# Shaping a nanobody against a DUF4926 protein

The target, a DUF4926 domain-containing protein from an unclassified Chamaesiphon: MKNPELFDVIELLIDLPAHSLCAGDRGAICEEYGNSQYEVEFTNSDGESIALVALSIDSFVIVWRSASKTWVPIAEKIQAILSALPEDNLSKVFEFARSVHNERISA

The starting nanobody: EVQLVESGGGLVQPGGSLRLSCAASGGTISDYDMGWFRQAPGKEREFVAAIIGGIGKTAYADSVKGRFTISADNSKNTAYLQMNSLKPEDTAVYYCAKGDSSYPDDWGQGTLVTVSS

The site spans target strands bearing hydrophobic Val9, Trp64 and Trp71 and charged Arg26, Glu41 and Lys69, plus a loop from Asn44 to Gly47. The binder covers the tryptophans with its CDR2 loop and framework Phe47, while its Asp33, Asp62 and Asp100 pair with target Arg26, Lys69 and Lys77, respectively.

All structures and binding effects here come from computation, not measurement. Each mutant alters the parent, the best binder so far. Numbering is sequential along each chain, with no antibody scheme, and residues are the binder's unless assigned to the target.

## CDR2 and the hydrophobic patch

Does a mutant with leucine in place of Ile52, glutamine in place of Ile55 and serine in place of Gly56 bind more tightly than the parent? No, predicted binding is far weaker. Both isoleucines rest on target Val9, and Ile52 also meets both tryptophans. Reshaping this greasy surface and making it more polar may spoil the fit, though the mutant yields no reliable pose to inspect.

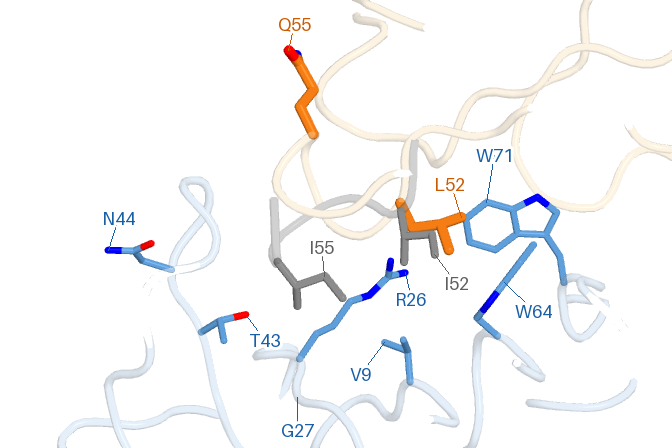
Glutamine in place of Ile55 and leucine in place of Ile52, overlaid on the parent's pose, with old side chains gray, new ones orange and target residues, including Val9, Arg26 and Trp64, blue. Only one of the repeated predictions is pictured each time, with dashes for its possible hydrogen bonds; the text counts only contacts that most of the models share.

True or false: glutamate in place of Ile52, tyrosine in place of Gly56 and tyrosine in place of Ser102 would outperform the parent. False, the mutant is predicted to do far worse, with no dependable placement. Ser102 in CDR3 has no lasting contact to lose, but glutamate would bring a charge into the hydrophobic patch, a probable cost.

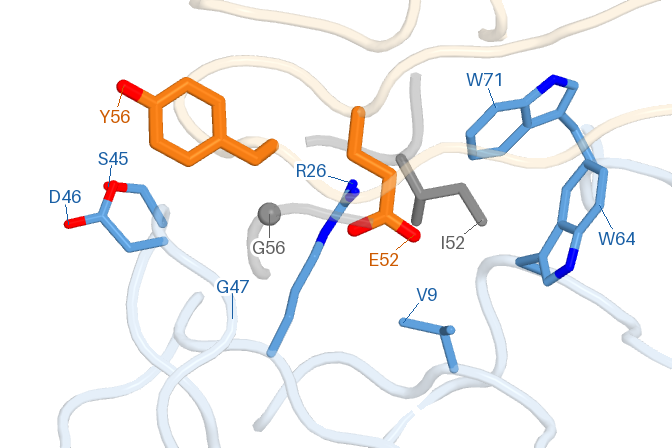
Glutamate in place of Ile52 and tyrosine in place of Gly56, on the parent's pose near target Val9, Asp46 and Trp64.

Do phenylalanine in place of Ala50, methionine in place of Ile52 and methionine in place of Gly99 gain affinity? No, predicted affinity falls sharply. All three original residues lie against or near target Trp71, so added bulk may crowd it, although the new arrangement is uncertain.

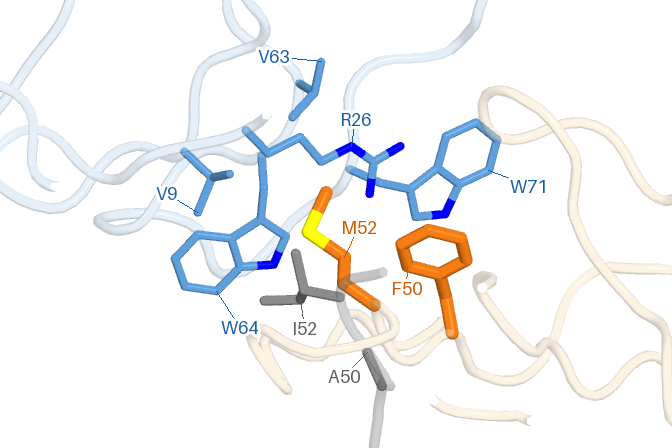
Methionine in place of Ile52 and phenylalanine in place of Ala50, by target Trp64 and Trp71.

## CDR3 and the tip of CDR2

Are valine in place of Ile55, leucine in place of Gly99 and arginine in place of Asp100 neutral for binding? No, they are predicted to be very harmful, and no convincing complex forms. Valine may reach target Val9 and Arg26 less well, while arginine would turn the salt bridge with target Lys77 into a meeting of like charges.

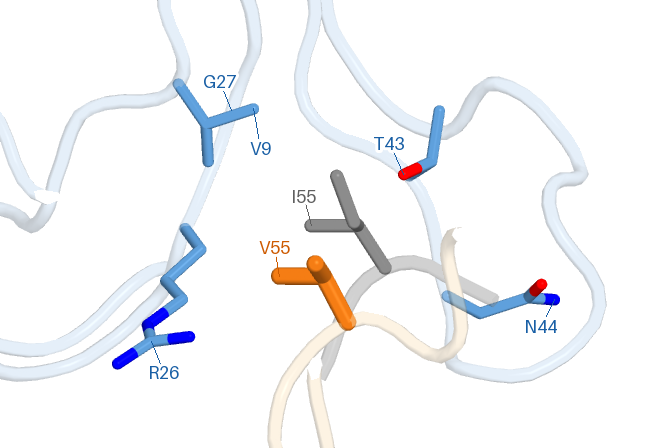
Valine in place of Ile55, on the parent's pose near target Val9, Arg26 and Thr43.

Is binding tighter with glutamate in place of Gly54, glutamine in place of Ile55 and aspartate in place of Gly56? No, modelled binding is much weaker, with no settled pose. Both glycines skim the target loop that carries Asp46. Two new acids might be repelled there, just as the hydrophobic Ile55 is lost.

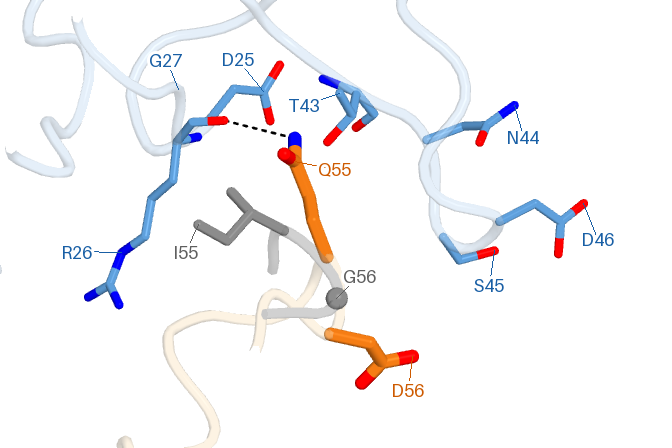
Glutamine in place of Ile55 and aspartate in place of Gly56, near target Arg26, Thr43 and Asp46.

True or false: serine in place of Gly99 and asparagine in place of Asp100 would beat the parent. False, predicted binding is weaker. Serine packs against target Trp71, which glycine only grazes, and Asp33 gains a hydrogen bond to that tryptophan. Neutral Asn100, however, loses the salt bridge to target Lys77, which may outweigh these gains.

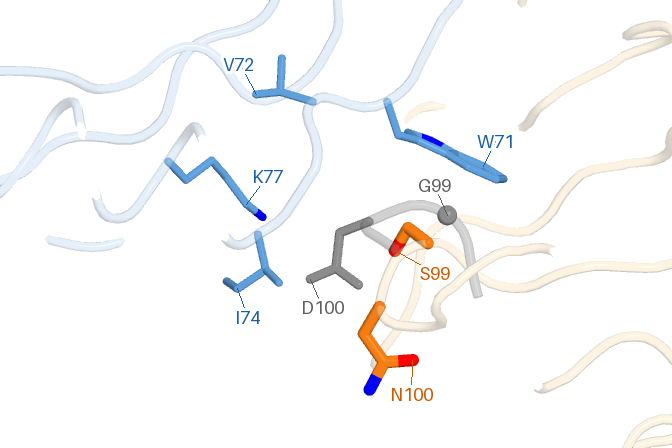
Asparagine in place of Asp100 and serine in place of Gly99, near target Trp71 and Lys77.

Do arginine in place of Gly56 and methionine in place of Ser101 raise affinity? No, computed affinity drops steeply, and the binder cannot be placed reliably. Ser101 has no stable contact, whereas Gly56 brushes target Asn44, Ser45 and Gly47, where a side chain may not fit.

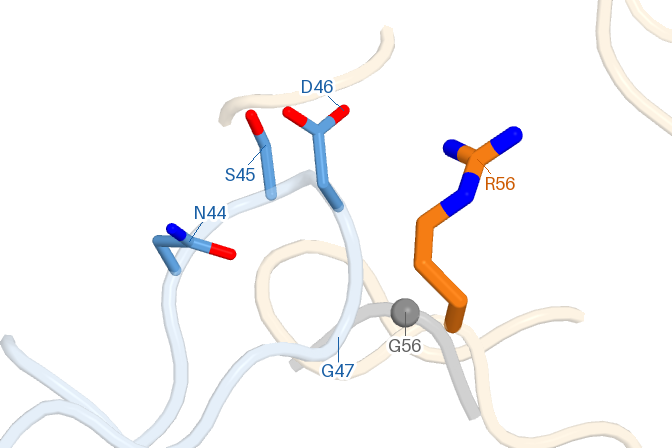
Arginine in place of Gly56, beside target Asn44 to Gly47.

## The tryptophans and their polar border

Are phenylalanine in place of Ile52 and valine in place of Ala59 neutral? No, they improve predicted binding, and this mutant becomes the parent. Phe52 keeps the contacts with target Val9, Trp64 and Trp71, and Val59 stays on target Trp64. Larger hydrophobic groups may fill the patch better, though neither change is tested alone. The gain comes despite Ala50 leaving target Trp64, Gly53 losing its backbone hydrogen bond to target Arg26, and Asp100 losing its salt bridge.

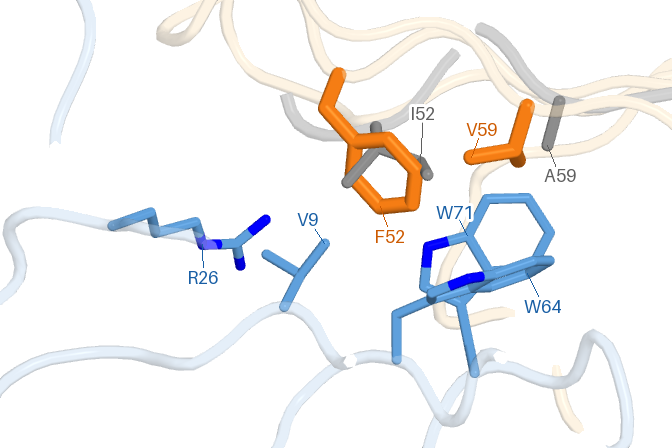
Phenylalanine in place of Ile52 and valine in place of Ala59, with target Val9, Trp64 and Trp71.

Does the mutant with serine in place of Asp33 and valine in place of Ile55 bind more tightly? No, it is expected to bind far more weakly, and its pose is unresolved. In the parent, CDR1's Asp33 pairs with target Arg26 while Ile55 leans on it, so both changes may loosen the hold on that arginine.

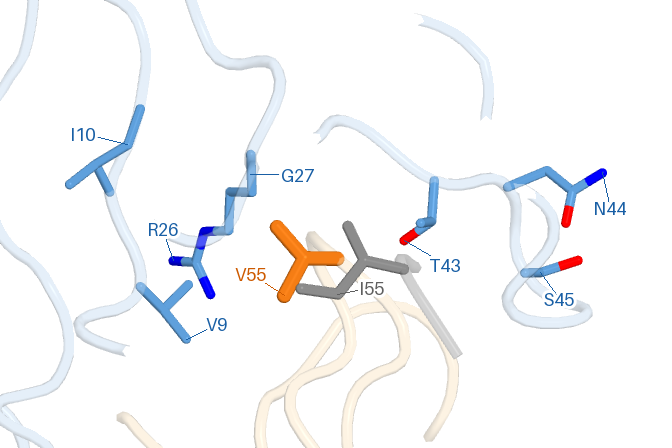
Valine in place of Ile55, overlaid on the parent's pose by target Val9 and Arg26.

True or false: serine in place of Ala50, tyrosine in place of Gly53 and aspartate in place of Gly56 would outdo the parent. False, the prediction is far worse, with no trustworthy pose. Serine adds polarity where alanine meets target Trp71, and the larger replacements for the glycines may crowd target Ser45.

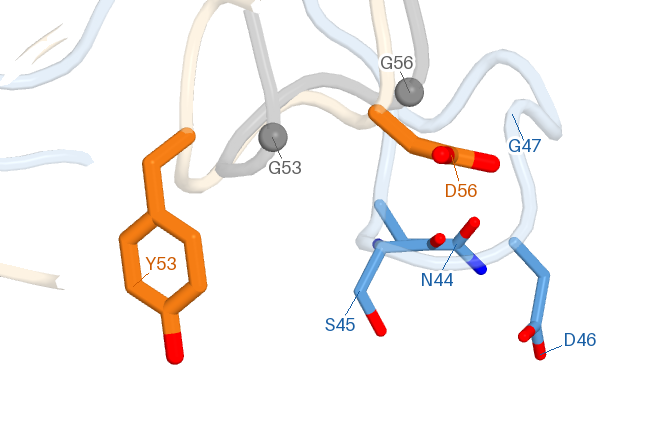
Aspartate in place of Gly56 and tyrosine in place of Gly53, near target Ser45 and Asp46.

Does affinity improve with leucine in place of Gly56 and aspartate in place of Ser102? No, predicted affinity is much lower, and no clear complex emerges. Gly56 only skims the target loop, as Ser102 does target Pro73. Every replacement of Gly56 accompanies a large loss, suggesting that its small size or backbone freedom matters.

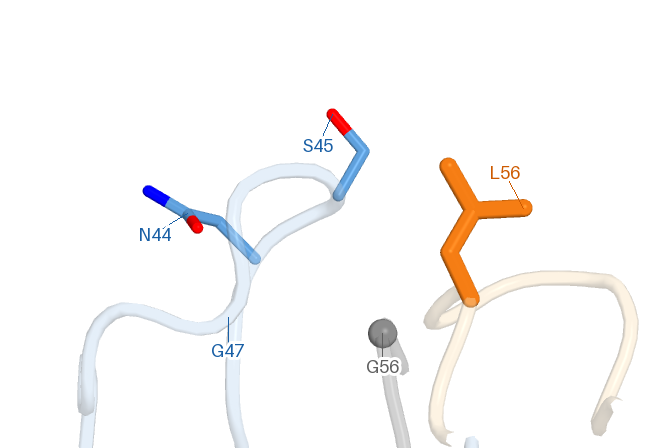
Leucine in place of Gly56, by target Asn44, Ser45 and Gly47.

Are asparagine in place of Lys57 and alanine in place of Gly99 neutral? No, they are strongly detrimental in the model. Lys57 in CDR2 lies on target Val9 and Ala28, whereas asparagine meets target Arg26 and hydrogen-bonds to target Thr43. The binder shifts, and although Ala99 now touches target Trp71, Phe47, Ala50 and Phe52 all leave it, probably a poor trade.

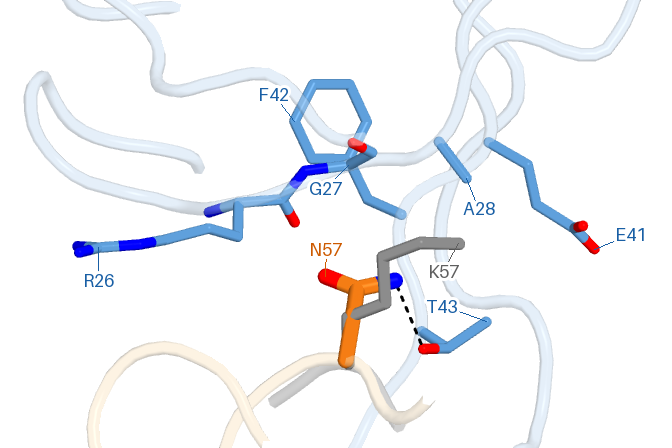
Asparagine in place of Lys57, with the parent overlaid on the new pose, near target Arg26, Ala28 and Thr43.

Is binding tighter with asparagine in place of Gly53, alanine in place of Val59 and aspartate in place of Pro104? Yes, predicted binding is tighter, and all three changes carry forward. The restored Ala59 still touches target Trp64, while Asn53 and CDR3's Asp104 make no persistent contact, so direct contacts do not explain the gain. It may be indirect: Lys57 gains a salt bridge to target Glu41, Asp33 hydrogen-bonds to target Trp71, and Ala50 returns to target Trp64.

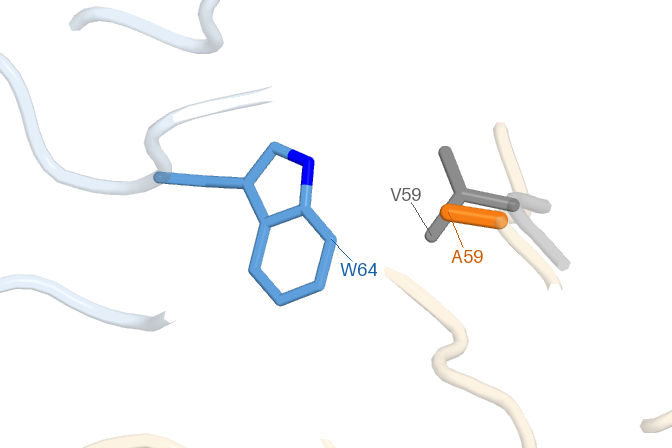
Alanine in place of Val59, beside target Trp64.

## The loops around target Trp71 and Glu41

True or false: proline in place of Ala50 and glycine in place of Ser102 would outperform this parent. False, the mutant is computed to fall far short and lacks a credible pose. Ala50 touches both target tryptophans, and Ser102 grazes target Trp71. Proline may distort the backbone there, and glycine may loosen CDR3.

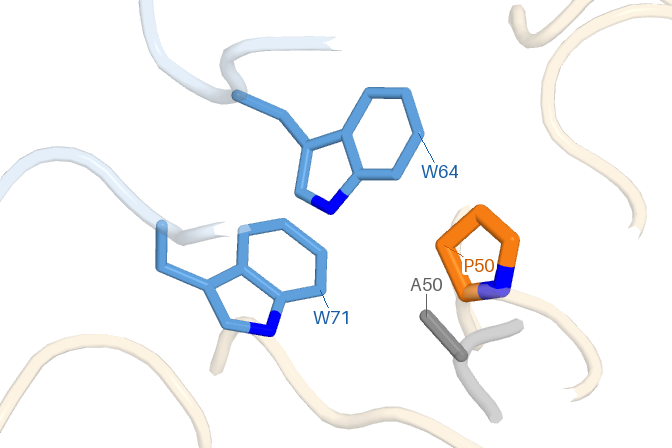
Proline in place of Ala50, by target Trp64 and Trp71.

Do arginine in place of Ile55, glutamine in place of Gly99 and tyrosine in place of Asp100 increase affinity? No, expected affinity plunges, leaving the pose undefined. Arginine would set a positive charge beside target Arg26, where isoleucine packs, and the two larger CDR3 residues might crowd target Trp71.

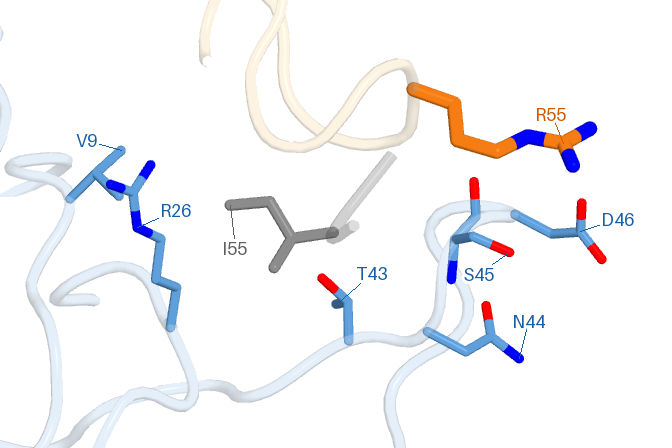
Arginine in place of Ile55, on the parent's pose near target Val9 and Arg26.

Are phenylalanine in place of Gly35, histidine in place of Gly54 and asparagine in place of Lys57 neutral? No, predicted binding suffers greatly, with no reliable structure. Asparagine cannot keep the salt bridge to target Glu41, histidine may disturb Gly54's backbone hydrogen bond with target Ser45, and CDR1 may lack room for a ring beside target Trp71.

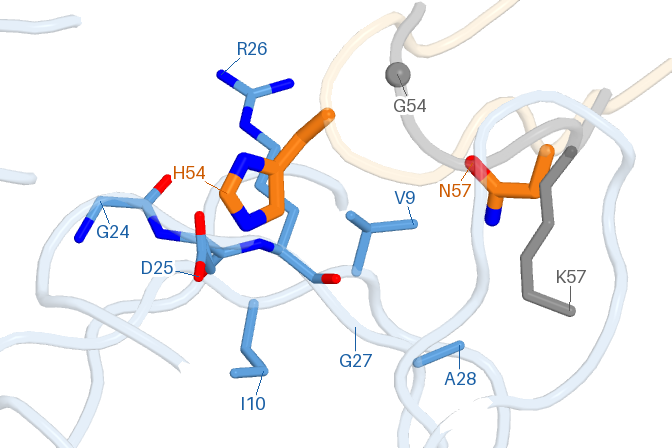
Asparagine in place of Lys57 and histidine in place of Gly54, on the parent's pose near target Val9, Arg26 and Ala28.

Does the mutant with lysine in place of Asp33 and tyrosine in place of Gly35 bind more tightly? No, modelled binding is far weaker and the placement uncertain. Lysine would probably repel target Arg26, which aspartate attracts, and tyrosine adds bulk where glycine just reaches target Trp71.

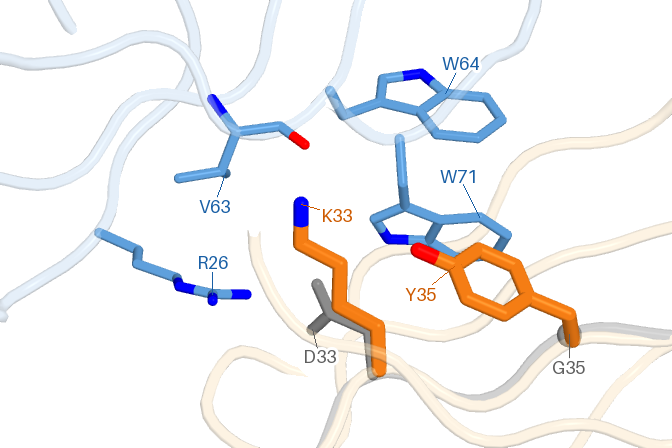
Lysine in place of Asp33 and tyrosine in place of Gly35, on the parent's pose near target Arg26 and Trp71.

True or false: aspartate in place of Lys57 and methionine in place of Tyr103 would beat the parent. False, predicted binding is far weaker. Aspartate forfeits the salt bridge to target Glu41. Tyr103 lies against target Thr70, Trp71 and Pro73 and hydrogen-bonds to that tryptophan's backbone, while methionine keeps none of this. Gly54 also loses its bond to target Ser45, so several losses probably contribute.

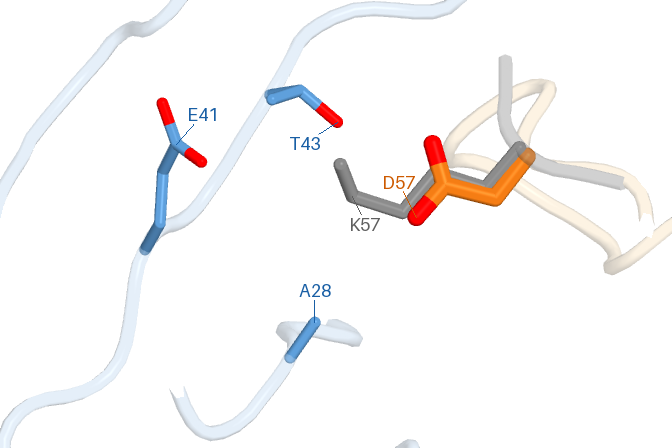
Aspartate in place of Lys57, near target Ala28, Glu41 and Thr43.

## The whole interface

The best design, predicted to bind far better than the start, carries phenylalanine in place of Ile52, asparagine in place of Gly53 and aspartate in place of Pro104.

Its sequence: EVQLVESGGGLVQPGGSLRLSCAASGGTISDYDMGWFRQAPGKEREFVAAIFNGIGKTAYADSVKGRFTISADNSKNTAYLQMNSLKPEDTAVYYCAKGDSSYDDDWGQGTLVTVSS

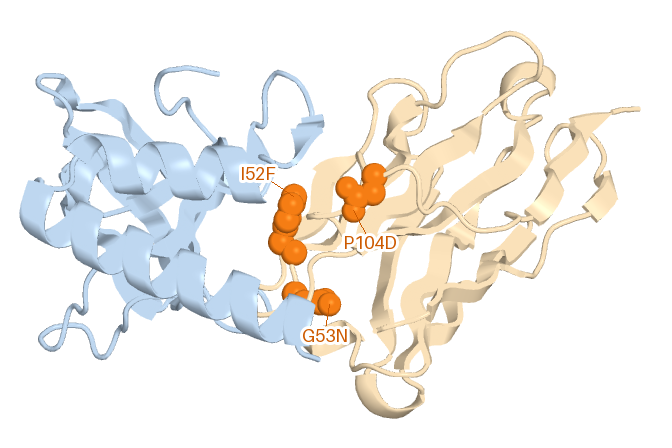
The final complex, with the target pale blue, the binder pale orange and side chains that differ from the start as orange spheres.

Because changes always come in groups, preferences at single positions are inferences. The predictions favor an aromatic cover for target Val9, Trp64 and Trp71, built from Phe37, Phe47, Phe52 and Tyr103, with small Ala50 and Ala59 alongside and hydrophobic Ile55 against target Val9 and Arg26. Around it they favor complementary charges: Asp33 for target Arg26, Lys57 for target Glu41 and Asp62 for target Lys69.

They also favor glycine at binder positions 54 and 56, beside the target loop, and at 35 and 99, beside target Trp71. They disfavor adding bulk at those glycines, making the hydrophobic cover polar, and removing or reversing the three paired charges.